Antibody variants against a bacterial MazF family protein

The target is a bacterial protein annotated as a MazF family transcriptional regulator. Its binding site spans strands, loops and a short helix, with a basic patch beside a largely uncharged surface.

Target sequence: MRRGEIYRTREAAPERGHKPGYYVVVSRDFIAAHDQIATVVCAPVYSEVLGIPTEIILEPAQGVHHRSAVRCDFLMLMFKSRLTSLVGALSSTKLRDLDLALRIALDLEVPR

Starting antibody Fv: VH: QITLKESGPTLVKPTQTLTLTCTFSGFSLATDFFIASWIRQPPGKALEWLASIHTNDKKWYNPSLKSRLTVTKDTSKNQVVLTMTNMDPVDTATYYCARQAGLSFAYWGQGTLVTVSS VL: DIQMTQSPSSLSTSVGDRVTITCRASQDIYDFLAWYQQKPGKAPKLLIYDADGLDSGVASRFSGSGSGTDFTFTISSLQPEDVATYFCQQTGSDTWTFGQGTKLEIK

Modelled complex:
């Protein structure tokens, strides 16, 4: 598991609806790739694009069915065991966009 | 605008080795994520998955055909290649390459009919 | 191996009718199921992904439902251009398997 990979979950929680979701791993590779660490921070993927600076736009080249948005304003701590199917990955350009979107979402200093 | 195209021989003699090539357009095998697959369909019959290859060079084969199949990628040519050894008349089928979106085969080549006969 | 049992094997009905095709998996595949349309001499075309997700550019008369082991594909009002063979496919394992197909014809 690496930062920027896109996973599909197998199971949905009843209180969130019954449809599994798609998630981008945003934790650094030390956390994501470490076998003894059970959790990882993710950003969810939505089919609706809001057009805000904290979104990363995904296209089919990243492994999604259609144009979608990674929502960095809605970060989640997830068990790695829920991230069952690797379905895509961010390109190097999209990884740089992710860095910027996370800085904006967390109100951190944005490089010039 | 992702497209795939199969190429290779349309006629193969029994015992020969079949080599098919899938050429991708609209994305890069060198830099983009992909899972590419080979699927065949004998005339009038169901689809049969043969082999898949991942961006990280992980490979999967249909267990019933595993000893006869090899899938490789050539990122410099934007191609995925299938090799199937010891061809037999029962292997006559249309051969497709496909690419996943999510968990499904969203992109298919046009297919190429391969006939195996003396 | 996950076996996919599709029914009926063929169906003949009239333009405007509701069409229903079912697919049963030999084990729980959650919603990891796709539906394809294949016209003679053509490659399969993805219609439905993740059991109920309509692929881009697919007409709204097509729909899918179900989870677990039992899945349904529906055409709400059959059109002449819908004459084709329809396949389900499980996407829940690394050894992808397809249903046998349903040939759909117009009376």

All structures and all gains or losses in binding described here come from computation, and none has been checked by experiment. Antibody residues are marked HC for the heavy chain or LC for the light chain, and are numbered sequentially along each chain. Residues without a chain label belong to the target.

In the starting design, the light chain faces the basic patch. LC D31 and LC D50 form salt bridges with target R8, LC D52 pairs with K19, and LC Y30 and LC F32 rest against R10. The heavy chain covers the strand from L86 to A89 and runs its CDR-H3 loop along P60 to H65. Each variant is compared with the baseline, the best design up to that point.

HC F33I in CDR-H1, together with LC D50W in CDR-L2, is predicted to bind far more weakly. In the baseline, the phenylalanine lies across target L86, V87, G88 and A89, while the aspartate pairs with R8 and hydrogen bonds to Y22. The variant cannot be placed reliably on the target. Losing either the ring or the charge could be responsible.

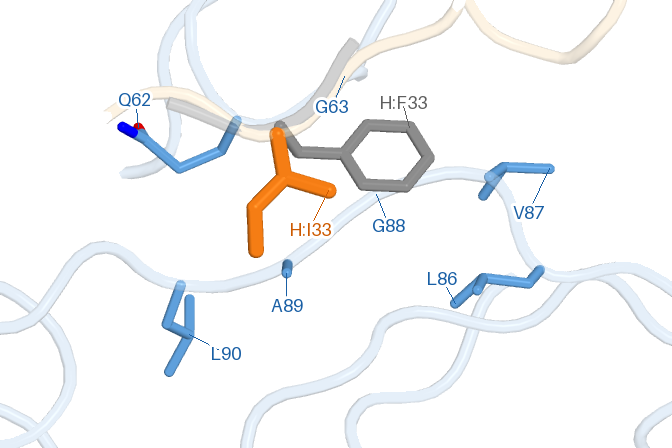
HC F33I is overlaid on the earlier design's pose near target L86 to L90, with the old side chain gray, the new one orange and target residues blue. These views use one predicted model apiece and draw its polar contacts as dashes; the description keeps to bonds found in a majority of the models.

HC F33L alone is also expected to be a much weaker binder. Again, no dependable bound arrangement emerges. Leucine is still hydrophobic, so the stretch from L86 to A89 probably needs the broad, flat face of a ring, which a smaller branched side chain cannot supply. The starting design remains the baseline.

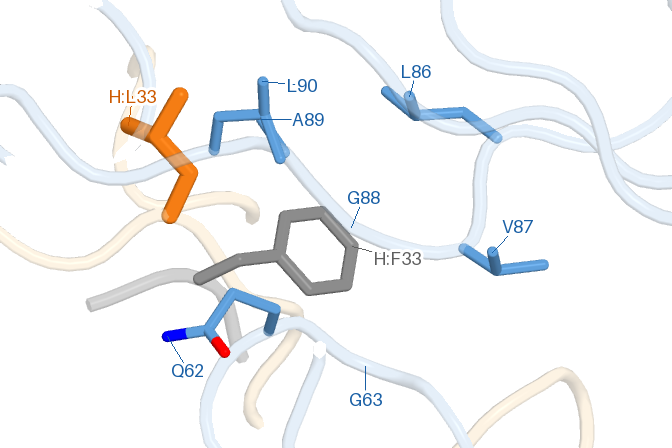
HC F33L is shown with target Q62, G63 and L86 to L90.

Combining LC F32E in CDR-L1 with LC G92F in CDR-L3 is predicted to boost binding. LC F32 only leans on R8 and R10, whereas the glutamate forms salt bridges with both. LC G92 has no lasting contact, but the new phenylalanine lies against R10 and hydrogen bonds to it through its own backbone. HC L103 also shifts from V87 to R8. Arginine welcomes both an opposite charge and an aromatic neighbour, so either substitution may help. Both enter the baseline.

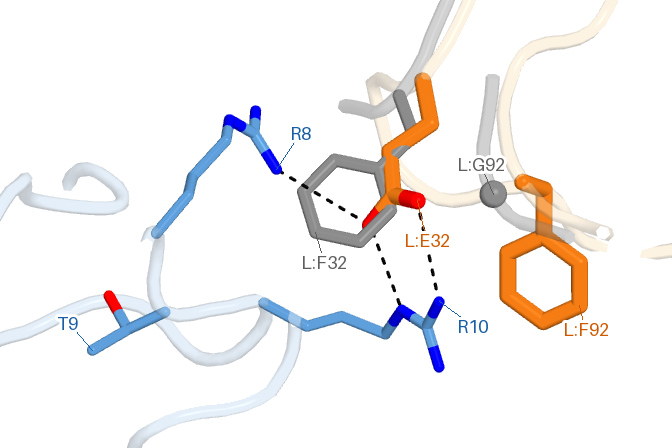
LC F32E and LC G92F are shown with target R8, T9 and R10.

The framework substitution LC Y49N, paired with LC D50Y, is predicted to be strongly deleterious. The asparagine keeps the contact with H65 and adds a hydrogen bond. The new tyrosine touches R8, Y22 and H65 and still hydrogen bonds to Y22, but the salt bridge to R8 is gone. Heavy chain contacts with P60 are lost too. The added packing seems a poor trade for the charge, though the substitutions cannot be judged separately.

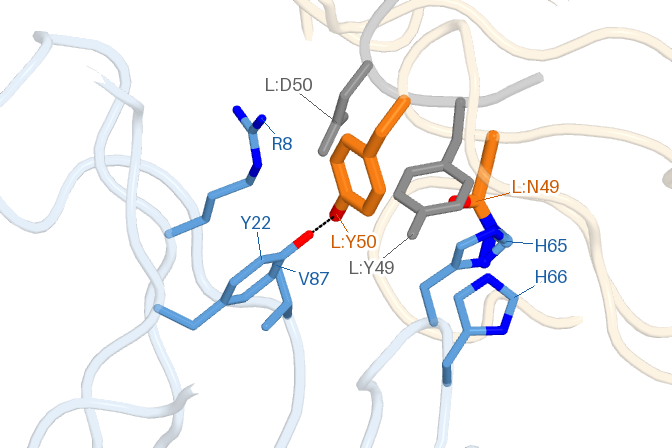
LC Y49N and LC D50Y are shown with target R8, Y22, H65, H66 and V87.

LC E32Y is predicted to be neutral. Tyrosine gives up the salt bridges to R8 and R10, but stays against R10 and hydrogen bonds to T84, S85 and the backbone of T9. Nearby, LC D31 gains a salt bridge to K19 and LC F92 loses its hydrogen bond to R10. One polar network apparently compensates for the other, so a charge is not essential here. The baseline keeps glutamate.

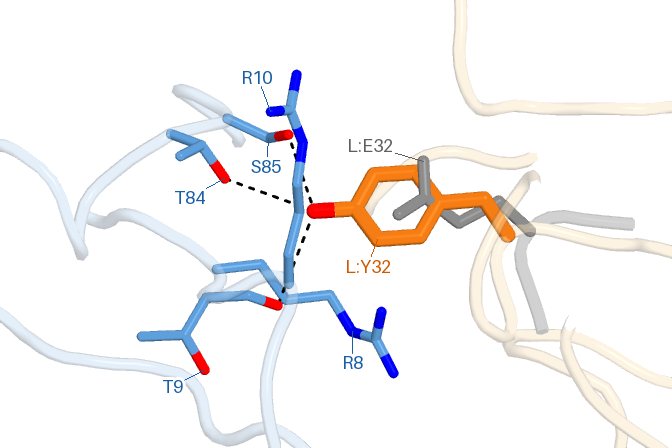
LC E32Y is shown with target R8, T9, R10, T84 and S85.

With HC Y107W in CDR-H3, the antibody is predicted to bind about as well as before. The tyrosine only grazes P60, and the larger tryptophan settles against it. However, HC I2 loses its contact with that proline, and HC R99 loses its hydrogen bond to the proline's backbone. The gain and losses appear to cancel, and the substitution is not kept.

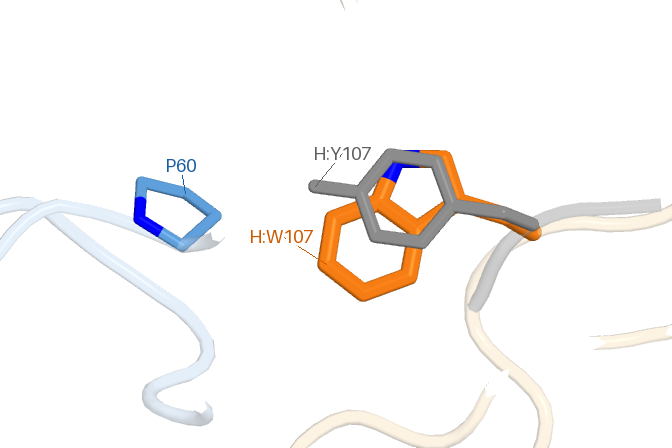
HC Y107W is shown beside target P60.

The CDR-L2 variant LC G53D is predicted to bind more tightly. Glycine makes no persistent contact, while aspartate forms a salt bridge with K19, which already pairs with LC D52. No other contact changes, so the benefit probably comes from placing more negative charge around this lysine. LC D53 joins the baseline.

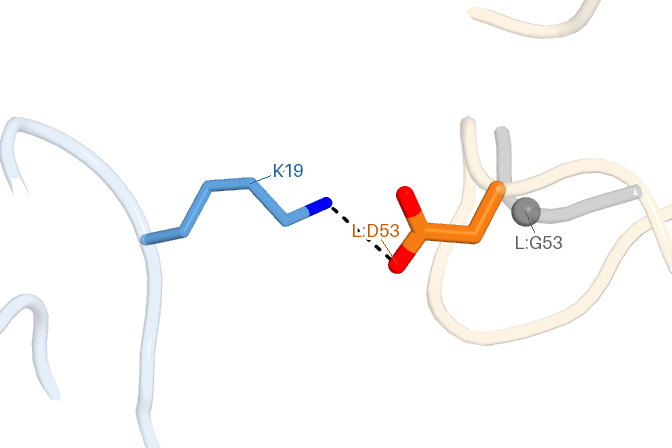
LC G53D is shown beside target K19.

HC R99Y in CDR-H3, combined with LC Y49H, is predicted to diminish binding sharply. Tyrosine preserves the arginine's hydrogen bond to the P60 backbone, and histidine stays against H65 while adding a hydrogen bond. HC Y107 moves onto P60, and LC D50 loses its packing against R8. These modest changes do not explain so large a drop.

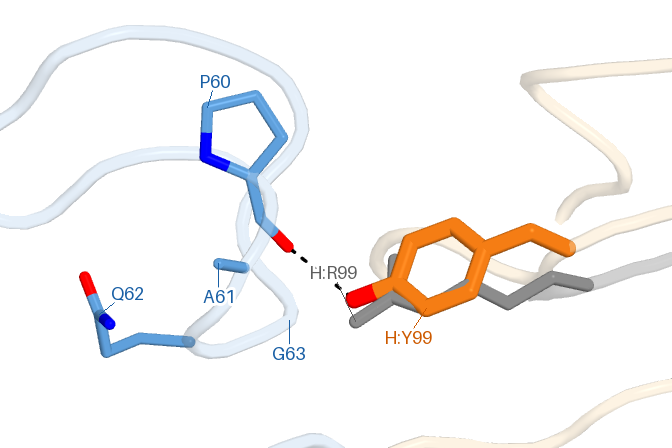
HC R99Y is shown with target P60, A61, Q62 and G63.

HC A101H, also in CDR-H3, is predicted to bind much worse. Alanine fits against H65 and hydrogen bonds to it through its own backbone. Histidine keeps that bond and reaches P60 and the V64 backbone, but no longer packs against H65. Other heavy chain residues gain contacts with A61, L86 and V87. Extra contacts therefore need not mean a better design, and the close fit of a small residue may matter more here.

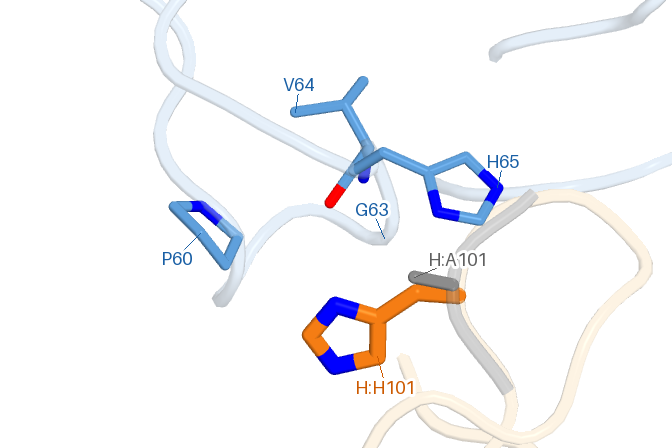
HC A101H is shown with target P60, G63, V64 and H65.

A variant carrying HC A101S and HC L103F is expected to be a far weaker binder. In the baseline, these CDR-H3 residues sit against H65 and R8, respectively, but the variant yields no trustworthy model of the complex. Added polarity at the alanine or added bulk at the leucine could upset the loop's fit.

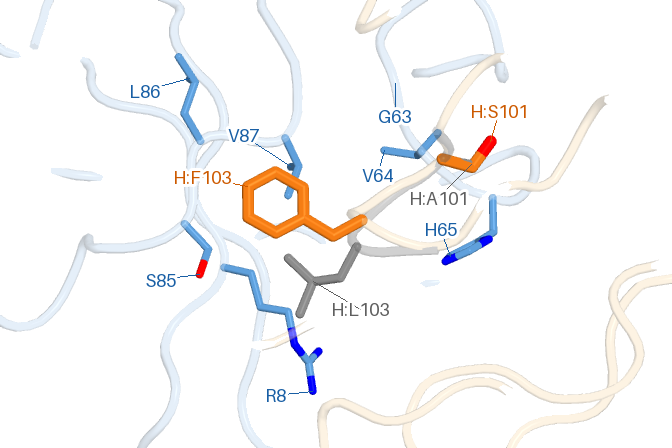
HC A101S and HC L103F are shown with target R8, G63 to H65 and S85 to V87.

LC D52W in CDR-L2 is predicted to be deleterious. The aspartate's salt bridge to K19 disappears, tryptophan finds no stable partner, and LC D50 stops packing against R8. This suggests that the acid is useful even with LC D53 next door, and the baseline retains it.

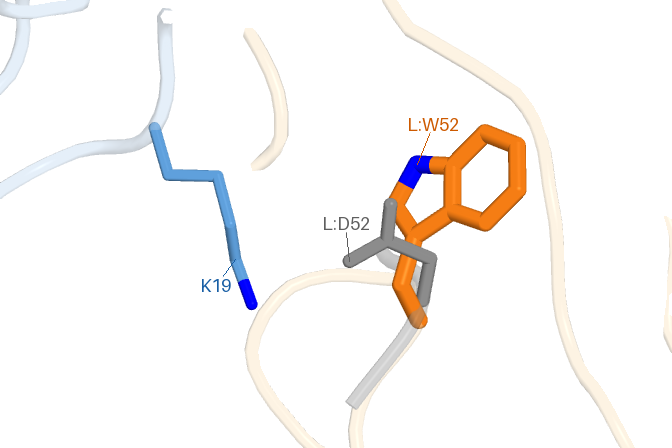
LC D52W is shown beside target K19.

Together, LC E32L and LC D52K are predicted to diminish binding. Leucine touches R8 and R10 but cannot form the glutamate's salt bridges. The new lysine makes no lasting contact, and target K19 loses its pairing with both LC D52 and LC D53. Repulsion between the lysines is plausible, although the leucine may share the cost.

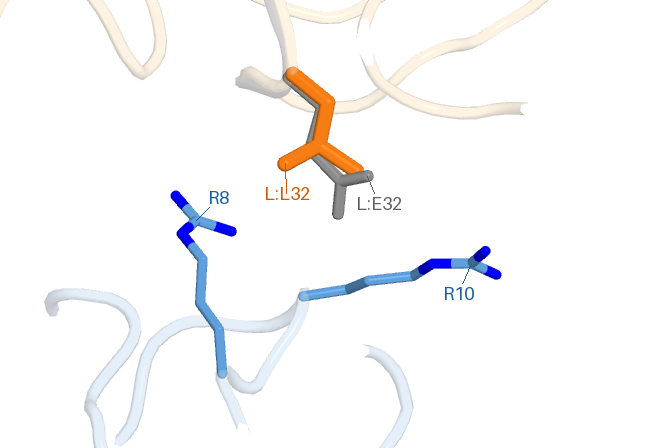
LC E32L is shown with target R8 and R10.

HC H54R in CDR-H2, along with LC W96R in CDR-L3, is predicted to be beneficial. The histidine scarcely reaches L86, whereas arginine packs against it, perhaps using the long nonpolar part of its side chain. Neither residue at LC position 96 holds a steady contact with the target, so any effect there is probably indirect. The gain cannot be assigned to one substitution, and both are carried forward.

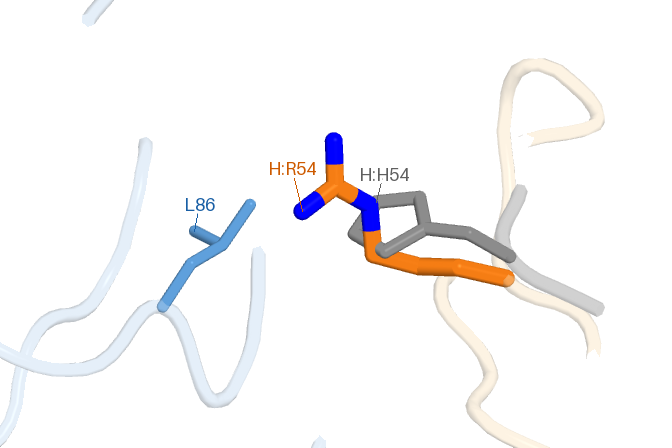
HC H54R is shown beside target L86.

The CDR-L1 pair LC D31E and LC E32Y is predicted to bind far more weakly. LC D31 forms a salt bridge with R8 and rests on P20, but the longer glutamate only brushes them. The tyrosine packs against R8 and hydrogen bonds to R8 and T84, while LC F92 loses its hydrogen bond to R10. Since LC E32Y alone is predicted to be neutral on an earlier baseline, the likely cause is LC D31E, or the loss of salt bridges from both positions at once.

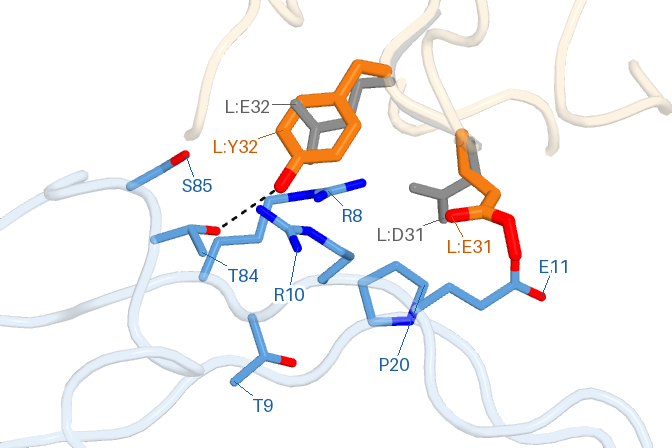
LC D31E and LC E32Y are shown with target R8 to E11, P20, T84 and S85.

With HC R99L and the CDR-L1 substitution LC Y30E, the antibody is predicted to bind worse. Leucine cannot make the arginine's hydrogen bond to the P60 backbone and loses touch with the target. Glutamate lies against R10 as tyrosine does, without forming a salt bridge. LC Y49 gains a hydrogen bond to H66, but this apparently does not offset the missing bond to P60, the missing ring, or both.

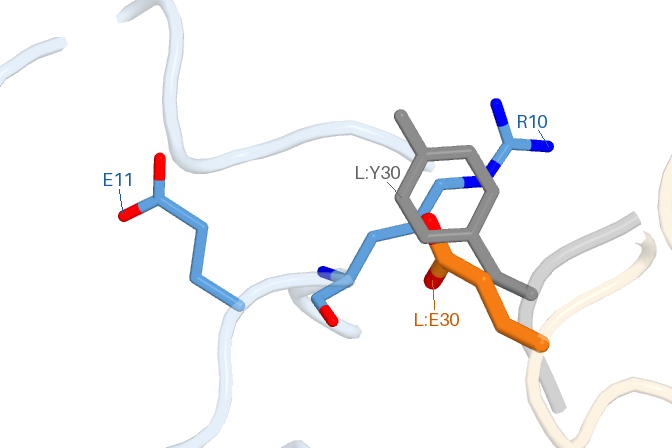
LC Y30E is shown with target R10 and E11.

The best design overall carries HC H54R with LC F32E, LC G53D, LC G92F and LC W96R. It is expected to be a much stronger binder than the starting design, and its interface is modelled with confidence.

Final sequence: VH: QITLKESGPTLVKPTQTLTLTCTFSGFSLATDFFIASWIRQPPGKALEWLASIRTNDKKWYNPSLKSRLTVTKDTSKNQVVLTMTNMDPVDTATYYCARQAGLSFAYWGQGTLVTVSS VL: DIQMTQSPSSLSTSVGDRVTITCRASQDIYDELAWYQQKPGKAPKLLIYDADDLDSGVASRFSGSGSGTDFTFTISSLQPEDVATYFCQQTFSDTRTFGQGTKLEIK

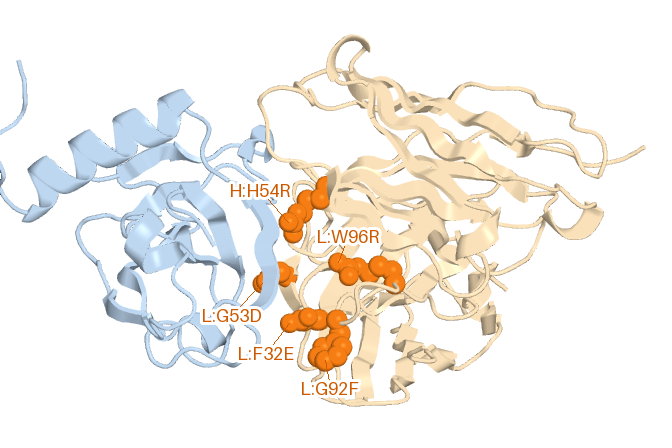
The whole final complex shows the target in pale blue and the antibody in pale orange, with side chains that differ from the start as orange spheres.

Against this target, the predictions favor an acidic light chain surface facing the basic patch, with aspartates at LC 31 and LC 50 for R8 and at LC 52 and LC 53 for K19. LC 32 accepts glutamate or, with LC D31 in place, tyrosine. The best design also sets the rings of LC Y30 and LC F92 against R10, and LC Y49 against H65. On the heavy chain, the predictions favor phenylalanine at HC 33 over L86 to A89 and a small alanine at HC 101 beside H65, with HC R99 and HC G102 hydrogen bonding to the target backbone. HC R54 against L86 is supported only in combination with LC R96.

The predictions argue against replacing the ring at HC 33 with a branched side chain, crowding the centre of CDR-H3, or exchanging the CDR-L2 aspartates for aromatic or basic residues. Even lengthening LC D31 to glutamate looks risky, since a matching charge appears to help most when the side chain holds it in the proper place.